User: The target is 3-hydroxylacyl-ACP dehydratase from Comamonadaceae.
Target sequence: MCLLDGVVQAAPEAITCRAASHRLPDHPMRQAGRLGAACGVEYAAQAMALHGAMLAEQRQAPQARMGFLISLRGVKLHVARLDDIAADLTVHASCEADNGDHCVYGFRLSAEGRLLVEGRATVMLDVPVPAPT
Starting binder sequence: QDEYKSIFERFEAYMKNHKKYIKFLMPPETDDPEEAYKQRRKVYQELEEIILNGDGDFEIILALRIHPFRQ

Modelled complex:
Amino acid sequence: MCLLDGVVQAAPEAITCRAASHRLPDHPMRQAGRLGAACGVEYAAQAMALHGAMLAEQRQAPQARMGFLISLRGVKLHVARLDDIAADLTVHASCEADNGDHCVYGFRLSAEGRLLVEGRATVMLDVPVPAPT
Amino acid sequence: QDEYKSIFERFEAYMKNHKKYIKFLMPPETDDPEEAYKQRRKVYQELEEIILNGDGDFEIILALRIHPFRQ
């Protein structure tokens, strides 16, 4: 399921997205009606993949690419859950390093200026879509 | 084409270069979307427990495919 509703702003070094899906009662990541704040990592990962896809499109690279979340560091949860937040989520991801094999992003989720989740993630965003074998 | 092989090789190379991690979370692969979400929910439940109980400078290793945004 795509968790993001749109791009607020995008640049070569960072992306900001908006989401309202945390309020959906049938959100696939809910457990017993609760959308735990660690799911903020899922939102951030999708923003990172979107950022990578937009950069790849600017370079006229092949379109069929996969992204993988491969590590997390320094994740902090400032709330327990996301499902009871009335405002839209702002999802910010900033590229801190790109060594060609993987990318390191700092990320933050907020709502109306209130910080909800932050951390750093390493992703592989240039994985080609597998051909049949 | 060896795209799958390349993915595993890149992940293994990343793991070899990272010596300070405390957890490894990799759900089994499945073609069933409902089973995939069930396993993904389990990963995030465990991730939450690690984050809330951890207080050190550590790295959590994953292998989660990111759902693409459709424009």
């Amino acid at each position: 399921m795509c968790l993001l509703d749109g791009v607020v702003q995008a640049a070569p070094e960072a992306i900001t997205c908006r989401a309202a899906s945390h309020r959906l009662p049938d959100h696939p990541m809910r457990q017993a009606g609760r959308l735990g704040a660690a799911c903020g990592v899922e939102y951030a990962a999708q923003a990172m993949a979107l950022h990578g896809a937009m950069l790849a499109e600017q370079r006229q690279a092949p379109q069929a690419r996969m992204g993988f979340l491969i590590s997390l560091r320094g994740v902090k949860l400032h709330v327990a859950r996301l499902d009871d937040i009335a405002a839209d989520l702002t999802v910010h991801a900033s590229c801190e390093a790109d060594n060609g094999d993987h990318c390191v992003y700092g990320f933050r989720l907020s709502a109306e200026g209130r910080l909800l989740v932050e951390g750093r993630a390493t992703v592989m965003l240039d994985v080609p879509v597998p051909a049949p074998t | 084409q060896d795209e799958y092989k390349s993915i595993f090789e890149r992940f293994e190379a990343y793991m070899k270069n990272h010596k300070k991690y405390i957890k490894f979370l990799m759900p089994p692969e499945t073609d069933d979307p409902e089973e995939a979400y069930k396993q993904r929910r389990k990963v995030y439940q465990e991730l939450e427990e690690i984050i809330l109980n951890g207080d050190g400078d550590f790295e959590i290793i994953l292998a989660l495919r990111i759902h693409p945004f459709r424009q």

Expert: All structures here are computed, and every effect on binding is a prediction drawn from the modelled interface, not a measurement.

User: With the starting binder as the reference, what does the first trial, Arg10→Met, do?

Expert: It ranks about the same, so the reference stays. Arg10, in the binder's first helix, forms salt bridges with target Asp101 and Asp126. Methionine keeps only the packing against target Met124, which suggests those charge pairs add little.

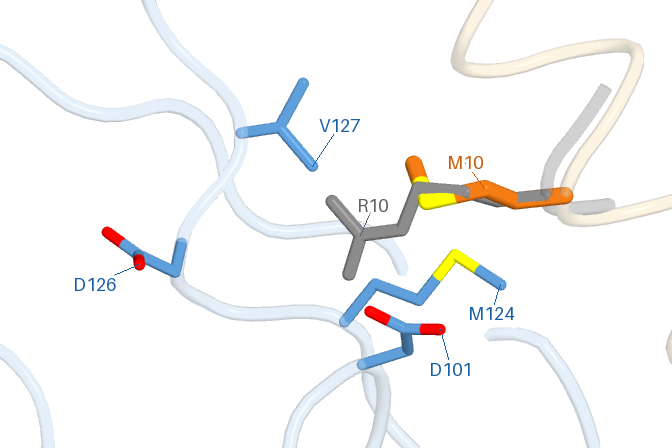
Arg10→Met near target Asp101, Met124 and Asp126, with the old side chain gray, the new one orange and target residues blue. Each close-up shows one of several predicted models, with close polar atoms joined by dashes; a bond that most other predictions lack is treated as absent in the text.

User: What about Leu62→Ile?

Expert: The ranking holds level, and leucine stays. Position 62 lies in a binder strand that pairs with a target strand. Isoleucine preserves the backbone hydrogen bonding to target Ile70 and the packing on Leu69 and Ile70, and losing touch with Leu72 has no evident cost.

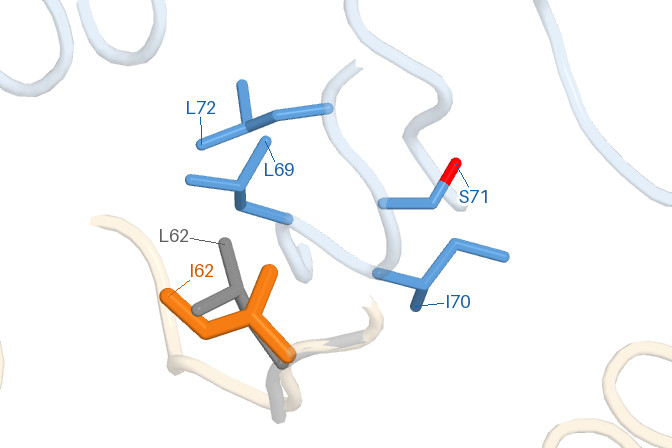
Leu62→Ile beside target Leu69, Ile70, Ser71 and Leu72.

User: And Glu3→Leu + Arg41→Tyr + Gln71→Arg?

Expert: This ranks worse and is dropped. In the binder's second helix, Tyr41 still meets target Met29 and Gln31 but lacks arginine's hydrogen bond to the Pro28 backbone. Binder residue 3 shifts from target Pro128 to Met66 and Pro130, while residue 71 has no stable contact either way. The lost bond may matter, but no replacement is isolated.

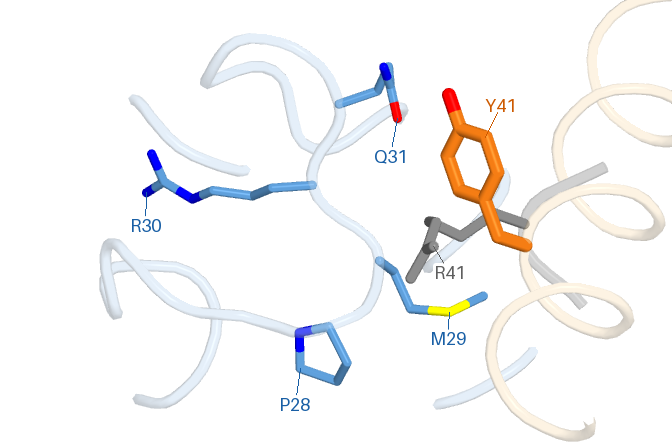
Arg41→Tyr with target Pro28, Met29, Arg30 and Gln31.

User: How does Lys42→Gln + Phe58→Tyr + Leu62→Asp fare?

Expert: It ranks far worse, with no reliable binding arrangement predicted, and is discarded. Binder Lys42 and Phe58 only graze the target, whereas Leu62 lies against target Leu69, Ile70 and Leu72. A charge on that greasy surface is the likeliest cause, though the other replacements could contribute.

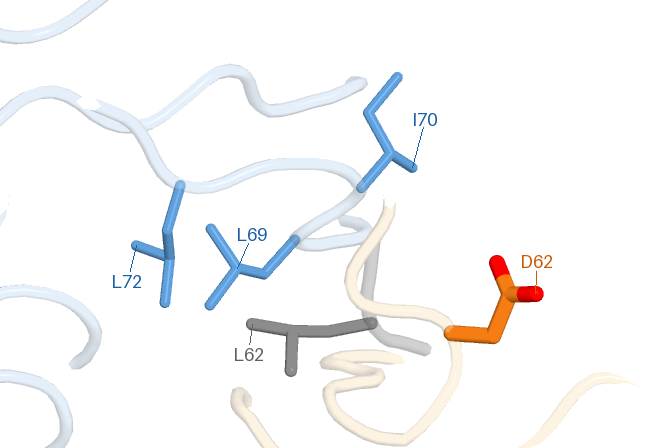
Leu62→Asp with target Leu69, Ile70 and Leu72.

User: What happens with Glu59→Pro + Ala63→Val + Ile66→Leu?

Expert: The design ranks better and becomes the reference. Binder Pro59 rests against target Arg73, where glutamate had hydrogen-bonded to Ser71, and binder Val63 reaches target Phe68. Leu66, just past the binder strand, stays in the pocket lined by target Ala45, Ala49, Leu69 and Val123. It gives up target Gln46, which binder His67 and Phe69 now touch. Better nonpolar packing may explain the gain, but the credit belongs to the set.

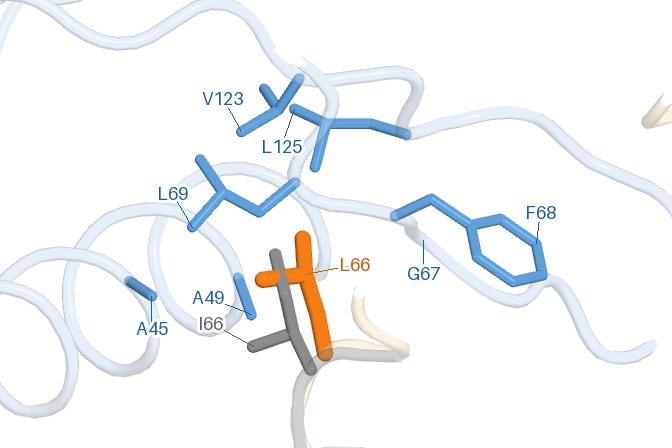
Ile66→Leu among target Ala45, Ala49, Phe68, Leu69 and Val123.

User: What does Leu62→Phe do to this reference?

Expert: It ranks worse, so leucine remains. Phenylalanine keeps the backbone pairing with target Ile70 but no longer packs against that residue. The ring may be too bulky to sit comfortably where the strands meet.

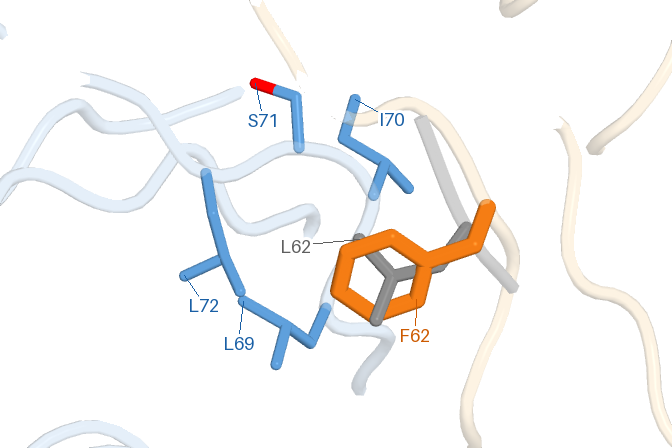
Leu62→Phe alongside target Leu69, Ile70, Ser71 and Leu72.

User: And Tyr14→Met + Leu62→Val + Phe69→Asn?

Expert: The combination ranks worse and is set aside. Binder Tyr14 covers target Ile70, His102 and Thr122 and hydrogen-bonds to Ser71, while methionine makes no lasting contact. Binder Val62 retains only its backbone pairing. In the binder's tail, Asn69 bonds to the backbone of target Gln46 but loses phenylalanine's packing on Cys2, Gln46 and Ala49. Losing the aromatic rings may be the cost, though the effects cannot be separated.

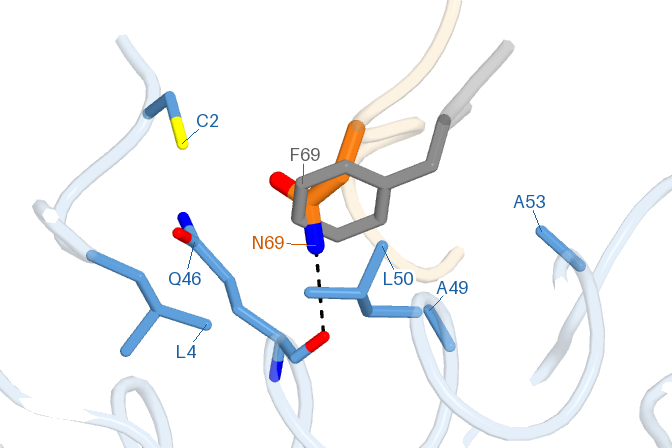
Phe69→Asn near target Cys2, Gln46, Ala49 and Leu50.

User: How about Glu48→Asn?

Expert: That ranks worse and is not kept. Glu48, in the binder's second helix, forms a salt bridge with target Arg34. The shorter, neutral asparagine hydrogen-bonds to the backbone of target Ala38 instead, apparently a poor trade.

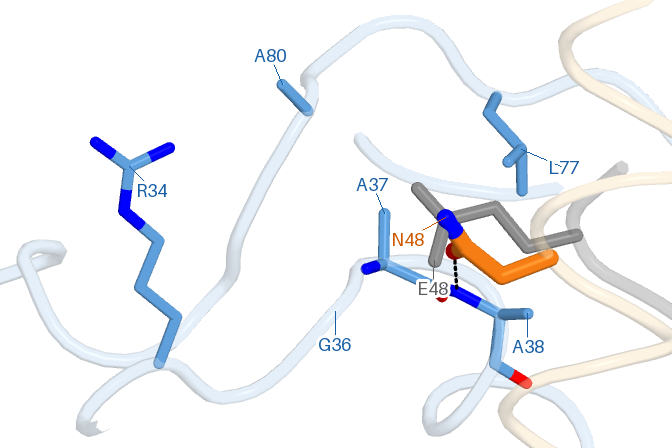
Glu48→Asn near target Arg34 and Ala38.

User: Where does Arg40→Leu + Arg41→Ile + Glu48→Arg land?

Expert: It ranks far worse and is dropped, with no dependable placement on the target. The old binder side chains supply salt bridges from Arg40 to target Glu42 and from Glu48 to target Arg34, plus Arg41's bond to the target Pro28 backbone. Removing these together, while adding a positive charge near Arg34, plausibly undoes this helix's fit.

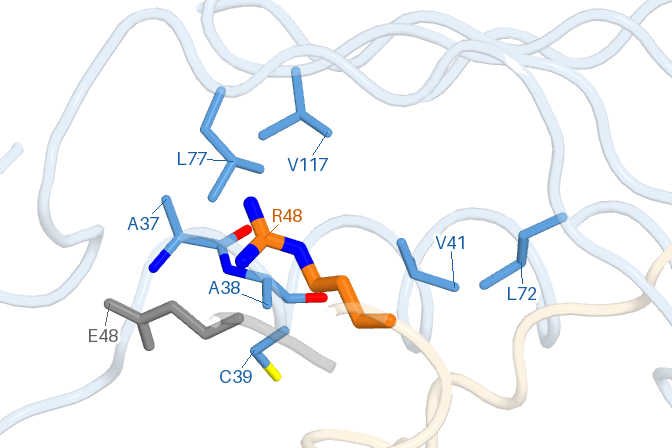
Glu48→Arg laid onto the earlier design's pose, near target Ala38, Val41, Leu72 and Leu77.

User: What about Glu48→Ile?

Expert: Isoleucine ranks worse, so glutamate stays. It still touches target Ala38 but cannot pair with Arg34, and binder Leu52 loses contact with target Leu77. Nonpolar packing seems no substitute for the charge.

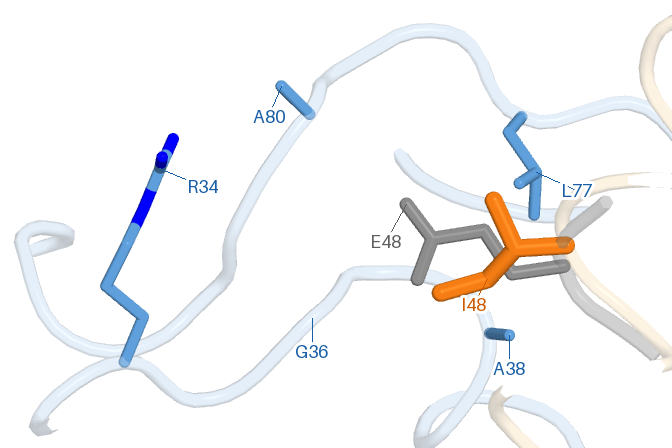
Glu48→Ile near target Arg34, Ala38 and Leu77.

User: And Arg40→Leu + Asp57→Met + Phe69→Ile?

Expert: The reference stands, as this ranks worse. Binder Leu40 keeps target Met29 but loses the Glu42 salt bridge. Binder Ile69 touches target Cys2 and Gln46 without reaching Ala49 or Leu50. Either loss could matter, while binder Met57 preserves the backbone hydrogen bond to target Arg73.

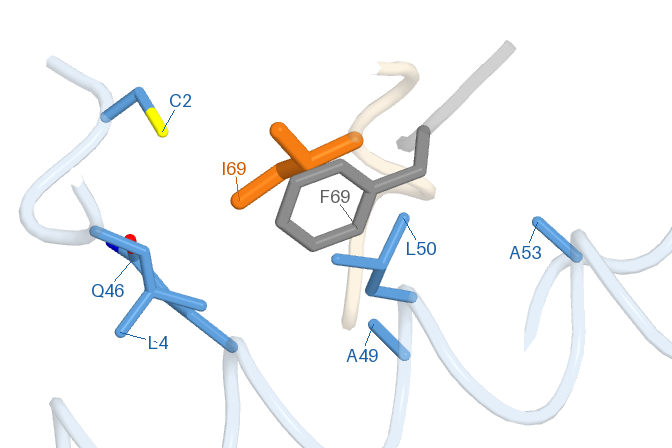
Phe69→Ile near target Cys2, Gln46, Ala49 and Leu50.

User: What comes of Arg41→His + Leu47→Met + Leu66→Ile?

Expert: It ranks worse and is left behind. Binder His41 and Met47 keep their predecessors' contacts, and Ile66 regains target Gln46. Elsewhere, binder His67 loses Gln46 and binder Tyr37 loses its bond to the backbone of target Met1. These small shifts do not clearly explain the drop.

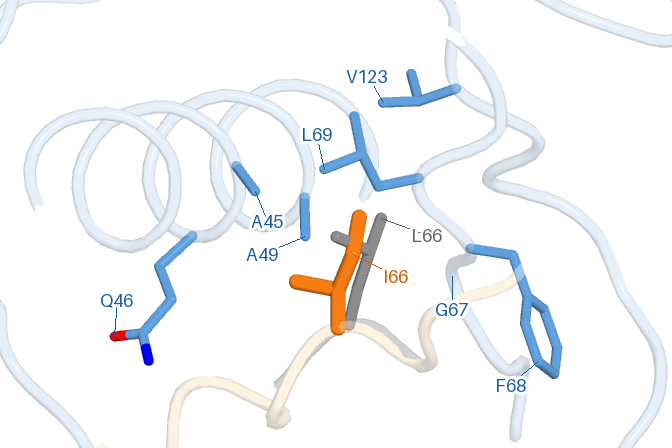
Leu66→Ile among target Ala45, Gln46, Ala49, Leu69 and Val123.

User: How does Glu48→Lys compare?

Expert: It ranks far worse, yielding no trustworthy complex, and is discarded. Lysine puts a positive charge where glutamate paired with target Arg34. Repulsion would explain why this reversal costs more than the neutral replacements do.

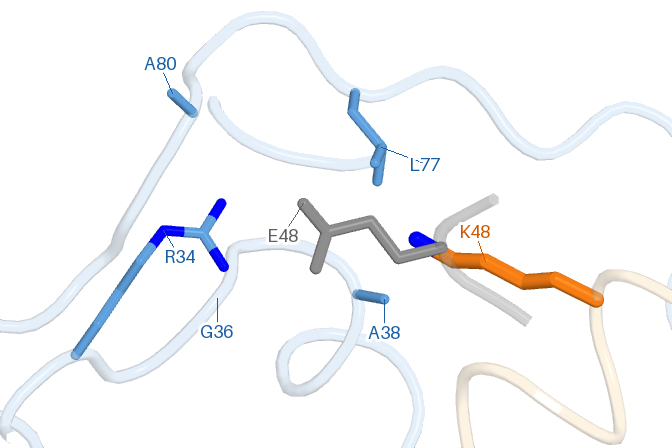
Glu48→Lys laid onto the earlier design's pose, near target Arg34 and Ala38.

User: And Phe69→Arg?

Expert: Arginine ranks worse, so phenylalanine stays. The binder's ring lies against target Cys2, Gln46, Ala49 and Leu50, whereas arginine merely brushes Met1. This largely nonpolar patch appears to prefer a broad hydrophobic side chain.

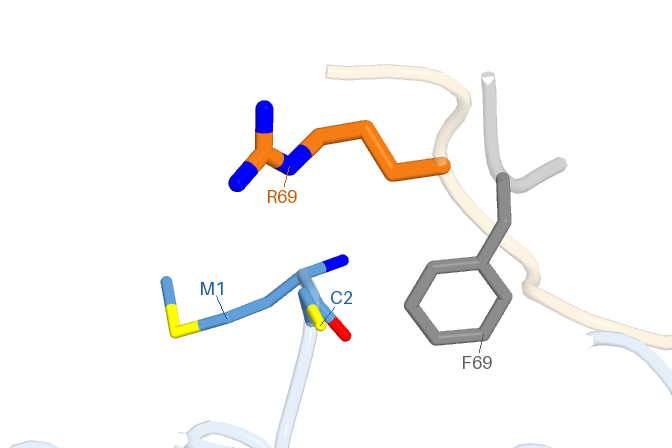
Phe69→Arg near target Met1 and Cys2, with the old binder laid onto the new pose.

User: What is the effect of Leu66→Gln?

Expert: The design ranks far worse and is not retained. Glutamine keeps the backbone pairing with target Gly67 and adds a hydrogen bond to the Ala45 backbone, but loses packing on Ala45 and Leu69. The new bond probably cannot repay burying a polar amide in a hydrophobic pocket.

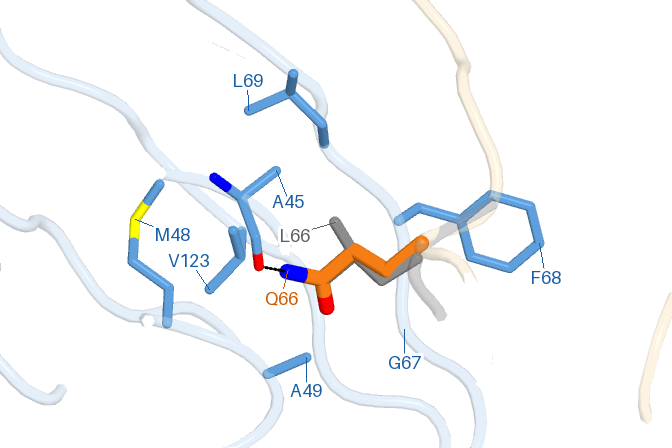
Leu66→Gln among target Ala45, Ala49, Phe68, Leu69 and Val123.

User: What about Glu3→Ala?

Expert: The ranking is essentially unchanged, and so is the reference. Near the binder's N-terminus, Glu3 touches target Pro130, while alanine only skims Pro128. This peripheral contact seems dispensable.

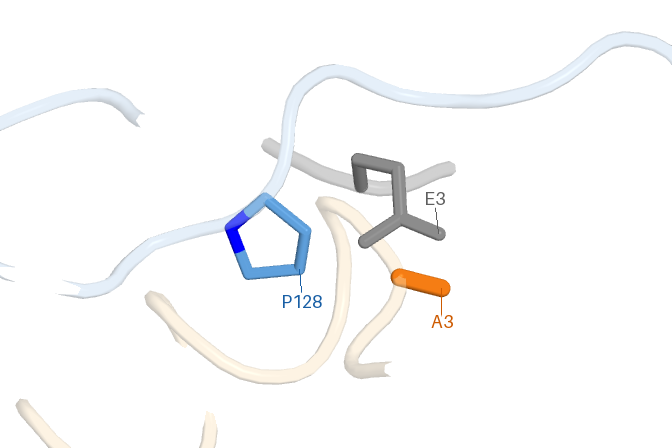
Glu3→Ala near target Pro128, with the old binder laid onto the new pose.

User: And Leu62→Val alone?

Expert: It ranks better and becomes the reference. Valine keeps the backbone pairing with target Ile70 and packs on Leu69, Ser71 and Leu72. Elsewhere, binder Lys5 gains a salt bridge with target Asp101, and binder Tyr4 meets target Pro128. Valine favors strands, and its small size may matter too, since the similarly branched isoleucine only tied on the starting design. The earlier drop in the combination containing Val62 therefore probably comes from Tyr14→Met, Phe69→Asn or both.

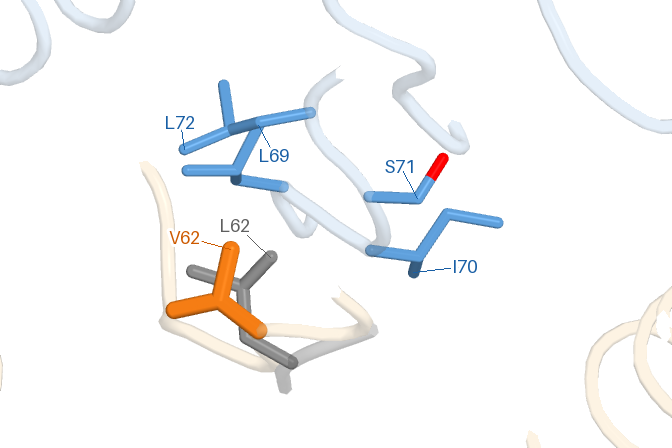
Leu62→Val against target Leu69, Ile70, Ser71 and Leu72.

User: How does Glu3→Ala + Ile7→Val + Leu64→Ile do?

Expert: It ranks worse, so none is carried forward. In the binder's first helix, Val7 keeps target Phe68 but exchanges Met124 for Val127, and binder Lys5 loses its salt bridge. Binder Ala3 touches target Met66, and Ile64 keeps leucine's contacts with target Leu69. Since Glu3→Ala alone was neutral earlier, the other replacements are likelier causes.

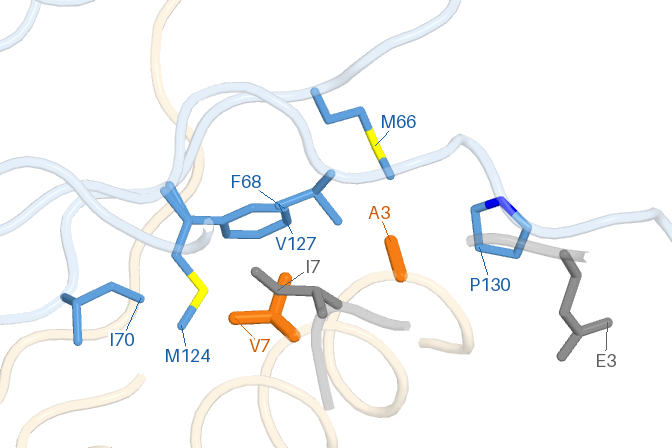
Ile7→Val and Glu3→Ala with target Met66, Phe68, Met124, Val127 and Pro130.

User: And Tyr14→Met + Arg65→Pro + Arg70→Pro?

Expert: This ranks far worse and is dropped. Binder Met14 hardly reaches target Ile70, losing tyrosine's broad packing and its hydrogen bond to Ser71. Binder Pro65 keeps target Phe68 but loses Met66, and proline could strain the strand. Binder residue 70 is marginal either way. Positions 14 and 65 are both plausible causes.

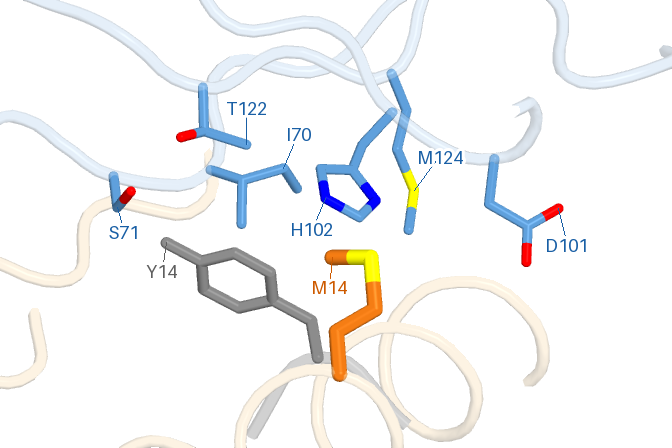
Tyr14→Met near target Ile70, Ser71, His102, Thr122 and Met124.

User: Which design is best overall, and what does this target want?

Expert: The best carries Glu59→Pro + Leu62→Val + Ala63→Val + Ile66→Leu. It ranks far better than the start, and its interface is predicted with confidence.
Final binder sequence: QDEYKSIFERFEAYMKNHKKYIKFLMPPETDDPEEAYKQRRKVYQELEEIILNGDGDFPIIVVLRLHPFRQ

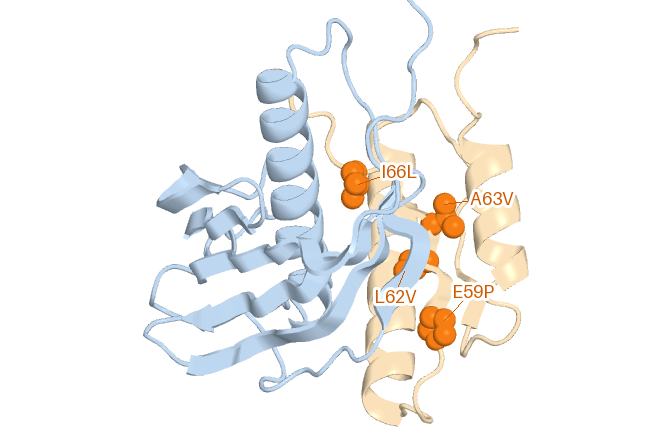
The final complex, with the target pale blue, the binder pale orange and side chains that differ from the start as orange spheres.

The predictions favor a binder strand paired with the target's backbone from Gly67 to Leu72, with a compact valine at binder position 62. They favor leucine at binder position 66, in the pocket formed by target Ala45, Ala49, Leu69 and Val123, and phenylalanine at binder position 69, over target Cys2, Ala49 and Leu50.

On the helices, the clearest preference is a negative charge at binder position 48, facing target Arg34. Binder Tyr14, against target Ile70 and Ser71, and Arg40, paired with target Glu42, also look worth keeping, though they change only in combinations. Binder Tyr44 packs broadly around target Ala38 to Glu42 but is never varied. Binder positions 3 and 10 appear tolerant.

The predictions argue against a positive or neutral residue at binder position 48, polar side chains at 66 and 69, and an aromatic ring, or probably a charge, at 62.